# Shaping a nanobody against a DNA alkylation repair protein

The target, a DNA alkylation repair protein: MNYQDIINKLESLSNPKNIKGMARFGITPKSKILGISIYNLRKIAKEIKKSSSVKTSEDLHAIAKKLWSSNIHEARILASFIEDPTKVTEKQLDQWVKDFDSWDIVDLVSELIAHTPHVIKKINEWANYEEPARNATQSVAGGEFVKRSAFSLIAELAWWDKKMTDKEFIDFFPLIKKAATDERNYVKKSVNWAIRNIGKRNKNLNKKAIKLSREIQKIDSKSARWTAANALRELTSEKIQTRLK

The starting binder, a 124-residue nanobody: QVQLVESGGGLVQAGGSLRLSCAASRRTDDIYVMAWFRQAPGKEREFVAKIDFSRDTTTYGDSVKGRFTISRDNAEYLVYLQMDSLKPEDTAVYYCAASKRGWVLGFEEDFDYWGQGTQVTVSS

The site is mostly helical. The binder's CDR3 loop lies against target residues including Met22, Ser37, Trp103 and Leu108, while CDR2 reaches toward Asp107, Trp193 and Arg196. Numbering runs sequentially along each chain rather than following an antibody scheme.

All structures and outcomes here are computed, not measured. Each variant is built on the best design so far, called the template, and compared with it.

## Polar contacts in CDR2 and CDR3

What happens when the binder takes Arg55→Gly, Lys100→Tyr and Phe107→Leu together? The modelled interface deteriorates, and the variant cannot be placed reliably on the target. In the template, Arg55 forms salt bridges with the target's Asp107 and Glu156 and rests against Trp193. Phe107 lies on the target's Asn18, Met22 and Ser37, while Lys100 only grazes Trp160. Losing the arginine side chain is a plausible cause, but the substitutions cannot be separated.

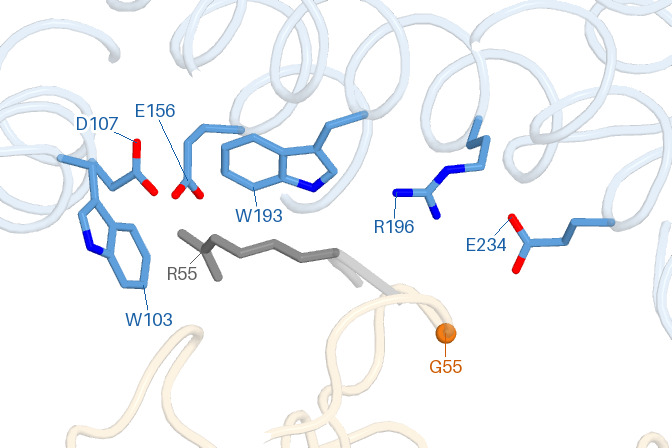
Arg55→Gly, overlaid on the template's pose near target Asp107, Glu156 and Trp193, with the old side chain gray, the new residue orange and target residues blue. Throughout, dashed lines are the polar contacts of just the one model drawn; the text counts only contacts that most of the models share.

How does Arg55→His fare alone in CDR2? It is predicted to impair binding, again with no dependable pose. Histidine is shorter and usually neutral, so it probably cannot replace arginine's salt bridges to the target's acidic side chains.

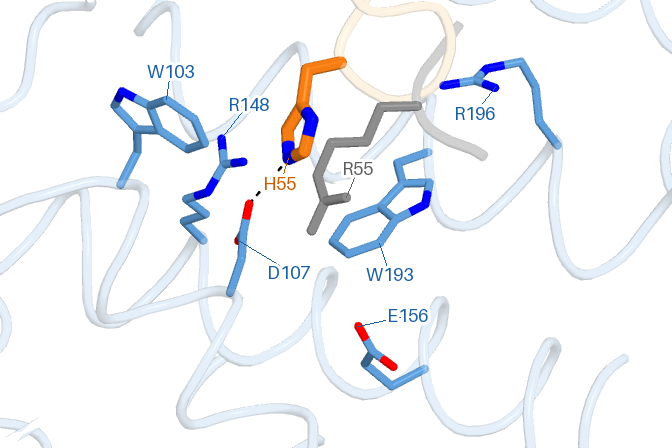
Arg55→His beside target Asp107, Glu156 and Trp193.

And Asp110→Tyr, in CDR3? Predicted binding is weaker, and the variant's position is uncertain. The binder's Asp110 hydrogen-bonds to the backbone of target Tyr39. A compact carboxylate suits a backbone amide, whereas a bulky ring may not fit so close to the chain.

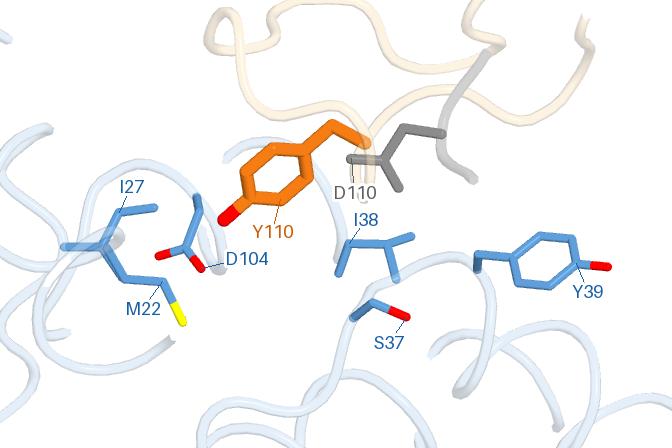
Asp110→Tyr near target Ser37, Ile38 and Tyr39.

## The nonpolar side chains of CDR3

What does Trp103→Ile do in the binder's CDR3? The modelled interface improves greatly, and this variant becomes the template. The tryptophan lay against the target's Ile27, Trp103, Asp104, Asp107 and Leu108, and isoleucine keeps all of these except Ile27. Elsewhere, binder Thr59 gains contact with target Arg24, and binder Ser54 loses a hydrogen bond to Asn197. The contacts alone do not explain so large a gain, though a smaller side chain may let the loop settle more comfortably.

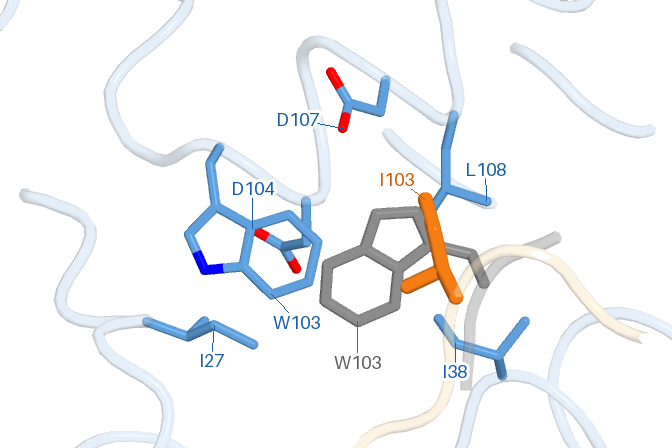
Trp103→Ile among target Ile27, Trp103, Asp104, Asp107 and Leu108.

What follows from combining Arg55→Glu, Ile103→Met and Phe107→Tyr? Predicted binding is much weaker, and no trustworthy pose emerges. Glutamate puts a negative charge where arginine paired with target Asp107, so repulsion is a reasonable suspect. Methionine also changes the shape presented to target Trp103 and Leu108, and tyrosine adds a hydroxyl to the ring beside Asn18 and Ser37. Any of them could contribute.

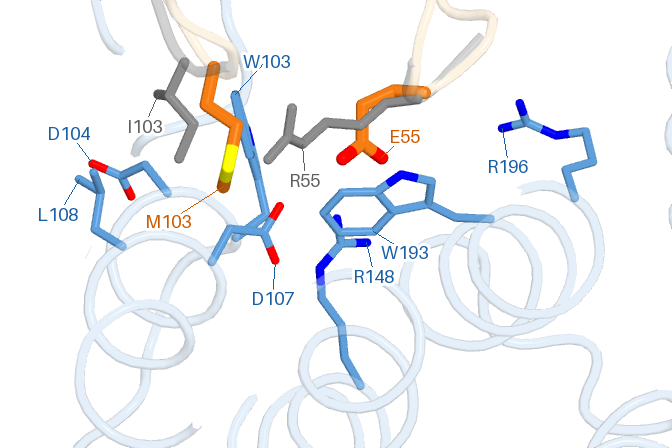
Ile103→Met and Arg55→Glu, overlaid on the template's pose near target Trp103, Asp107, Leu108 and Trp193.

How does the isomer swap Ile103→Leu compare? It is expected to reduce affinity. Leucine still meets the target's Trp103 and Leu108 and reaches Ile38, but leaves Asp104 and Asp107. Binder Thr59 also slips off target Arg24. Since the side chains are the same size, shape probably matters here: isoleucine branches closer to the backbone.

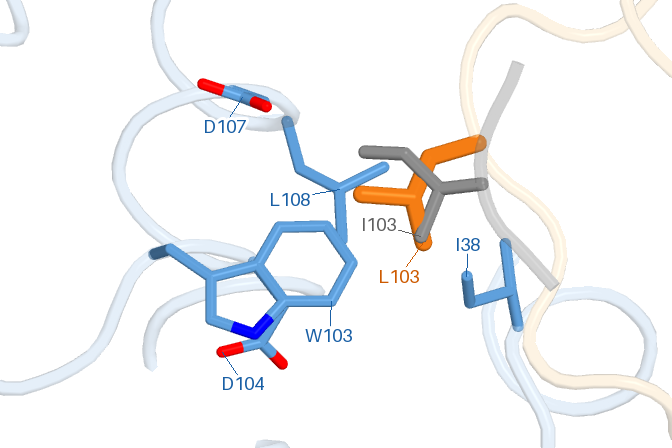
Ile103→Leu among target Ile38, Trp103, Asp107 and Leu108.

What about Phe107→Val, farther along CDR3? The modelled interface deteriorates. Phenylalanine rests on the target's Asn18 and Ser37, which valine hardly reaches. Binder Asp110 regains its hydrogen bond to the backbone of target Tyr39, but that does not compensate. This position seems to need a longer side chain.

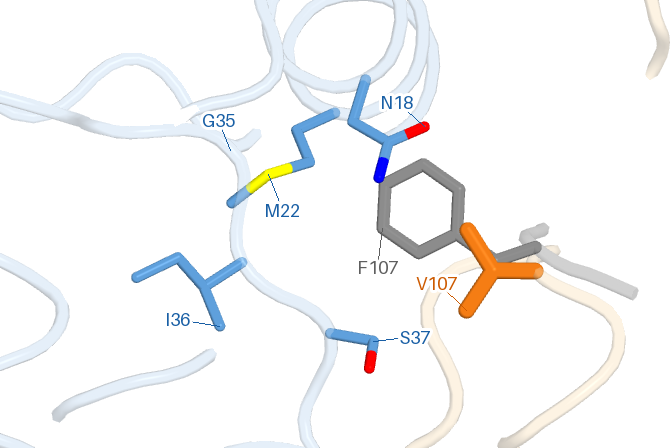
Phe107→Val near target Asn18, Met22 and Ser37.

## The CDR2 loop and neighboring CDR1

What is the effect of Asp56→Arg in CDR2? It is predicted to impair binding. The aspartate hydrogen-bonds to target Asn230 and, through the backbone, to Lys189. Arginine gives up both, forming a salt bridge with target Glu234 and lying against Arg196. The lost bonds and the adjacent positive charges may together outweigh the new ion pair.

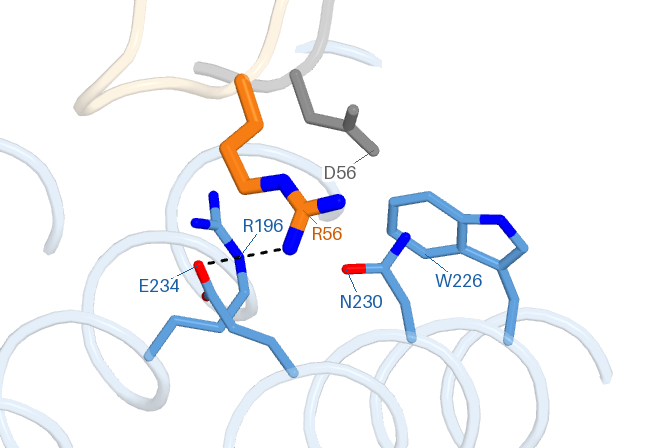
Asp56→Arg near target Arg196, Trp226, Asn230 and Glu234.

Does Thr28→Gln in CDR1 make a difference? The modelled interface is essentially unchanged, and the template stays. Neither residue makes lasting contact with the target, which probably explains the indifference.

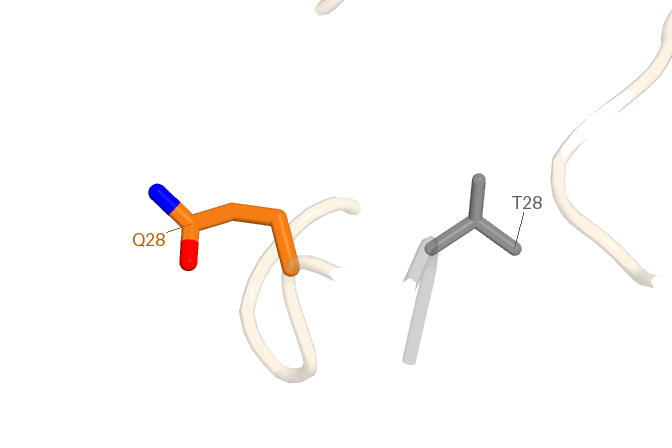
Thr28→Gln, with the earlier binder overlaid on the new pose and no target residue close enough to draw.

What does Arg55→Lys do? Predicted binding is weaker. Lysine preserves the salt bridge with target Asp107 but loses arginine's packing against that residue, Trp103 and Trp193. Binder Arg72 also comes near target Arg196, another positive charge. Charge alone appears insufficient at position 55, where arginine's broad, flat tip may fit better among the aromatic rings.

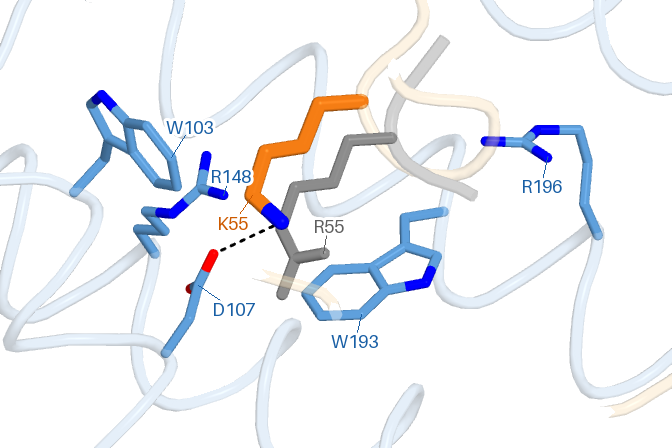
Arg55→Lys beside target Trp103, Asp107 and Trp193.

Where does Asp56→Leu lead? It is expected to enhance affinity, and the new template carries it along with Ile103. Leucine keeps the backbone hydrogen bond to target Lys189 and trades the one to Asn230 for packing against Arg196, Trp226 and Asn230. Binder Arg55 loses some contact with target Asp107, while binder Arg101 moves away from the like-charged Arg42. The tryptophan ring and the arginine's hydrocarbon stem offer a nonpolar surface, which likely suits leucine better than either charged residue tried here.

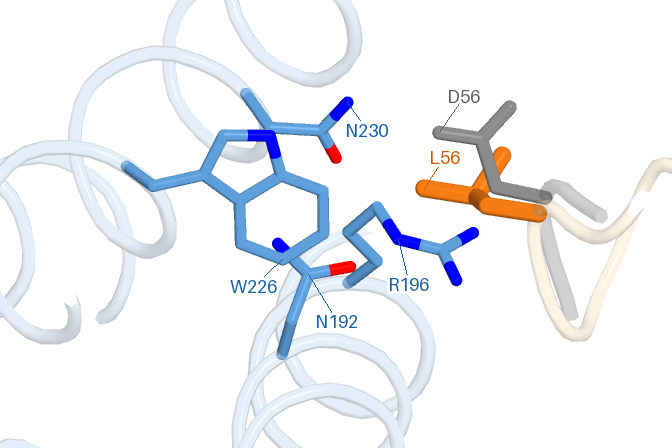
Asp56→Leu against target Arg196, Trp226 and Asn230.

Next door, what comes of Thr57→Ser? The modelled interface deteriorates. Threonine only brushes target Lys189, and serine has no lasting contact. Elsewhere, binder Phe47 leaves target Arg24, binder Arg101 returns toward Arg42, and binder Ile103 shifts from Ile38 to Asp104. The direct contacts explain little, so threonine's methyl group may mainly help shape the loop.

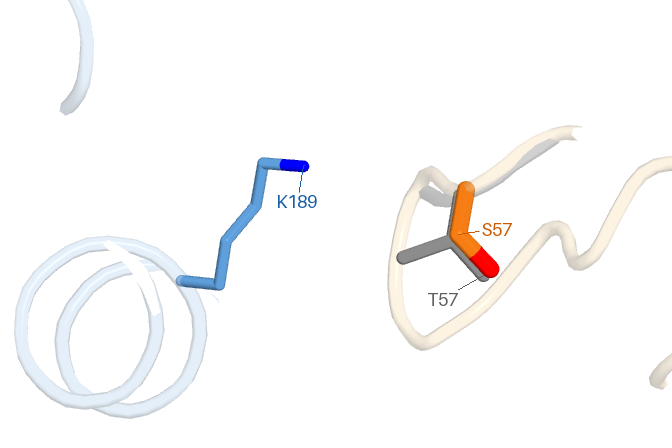
Thr57→Ser near target Lys189.

## CDR2 and the CDR3 surface facing Met22

How does the binder respond to Ser54→Pro, Arg55→Lys and Leu105→Phe together? Predicted binding is far weaker. Proline keeps serine's contacts with target Trp193 and Arg196. Lysine retains the Asp107 salt bridge and touches Trp193, but loses target Trp103. In CDR3, phenylalanine holds on to the target's Met22, Ile27 and Ile38, leaves Phe25, and adds Ser37, Ile77 and Asp104. Touching more residues does not guarantee a better fit. Lysine was already unfavorable alone, but a stiffened CDR2 or a crowded CDR3 could add to the loss.

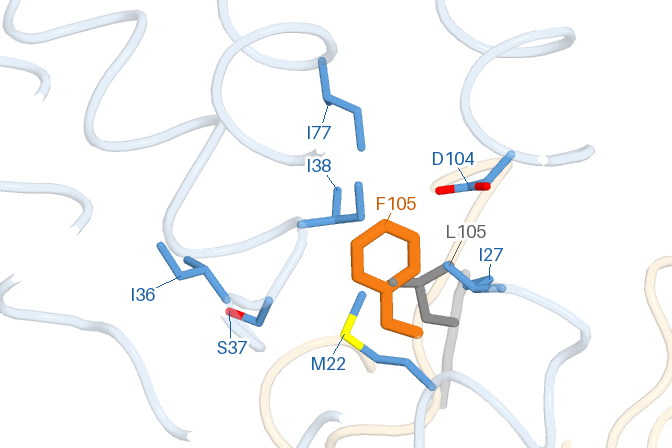
Leu105→Phe among target Met22, Ile27, Ile38, Ile77 and Asp104.

What about Lys50→Ser, Leu105→Ala and Phe107→Met in one variant? The combination is predicted to improve binding and becomes the template. In CDR2, Ser50 rests on target Phe25, where lysine made no stable contact. Ala105 only skims the surface that leucine covered around target Met22, Phe25 and Ile27. Met107 keeps phenylalanine's contacts with Asn18, Met22 and Ser37, exchanging Phe25 for Ile36.

Farther away, binder Asp29 and Tyr77 reach target Arg243 and Lys239, although binder Glu109 loses its hydrogen bond to Ser37 and Arg101 again nears Arg42. Trimming bulk may let the nanobody reseat, but no single substitution can take the credit.

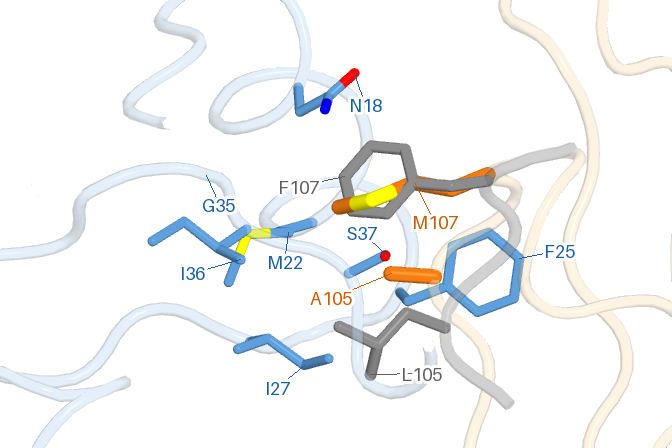
Phe107→Met and Leu105→Ala near target Asn18, Met22, Phe25, Ile36 and Ser37.

## The interface as a whole

The best design carries Lys50→Ser, Asp56→Leu, Trp103→Ile, Leu105→Ala and Phe107→Met. Its interface is modelled with confidence, and its predicted binding is much stronger than that of the starting nanobody.

Its sequence: QVQLVESGGGLVQAGGSLRLSCAASRRTDDIYVMAWFRQAPGKEREFVASIDFSRLTTTYGDSVKGRFTISRDNAEYLVYLQMDSLKPEDTAVYYCAASKRGIVAGMEEDFDYWGQGTQVTVSS

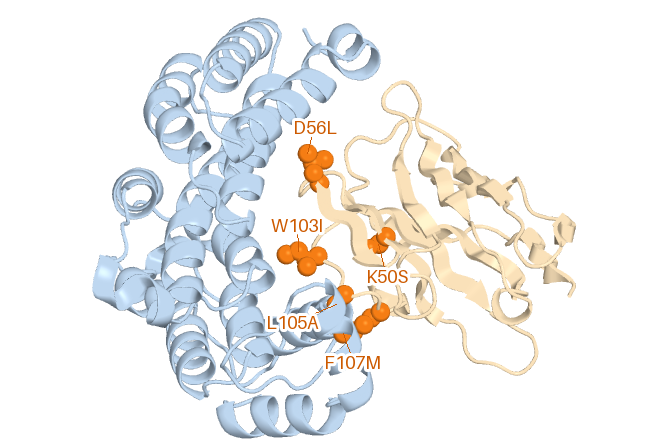
The final complex, with the target pale blue, the binder pale orange and the substituted side chains as orange spheres.

In CDR2, the predictions favor arginine at binder position 55, paired with target Asp107 and packed against Trp103 and Trp193. They prefer nonpolar leucine at 56, against the target's Arg196 and Trp226, with threonine retained at 57.

In CDR3, they favor compact, branched isoleucine at 103 against the target's Trp103 and Leu108, a side chain long enough at 107 to reach Asn18 and Ser37, and aspartate at 110 for the Tyr39 backbone. Small residues at binder positions 50 and 105 are supported only in combination with Met107.

The models argue against replacing Arg55, even with lysine, and against arginine at 56, serine at 57, tryptophan or leucine at 103, valine at 107 and tyrosine at 110.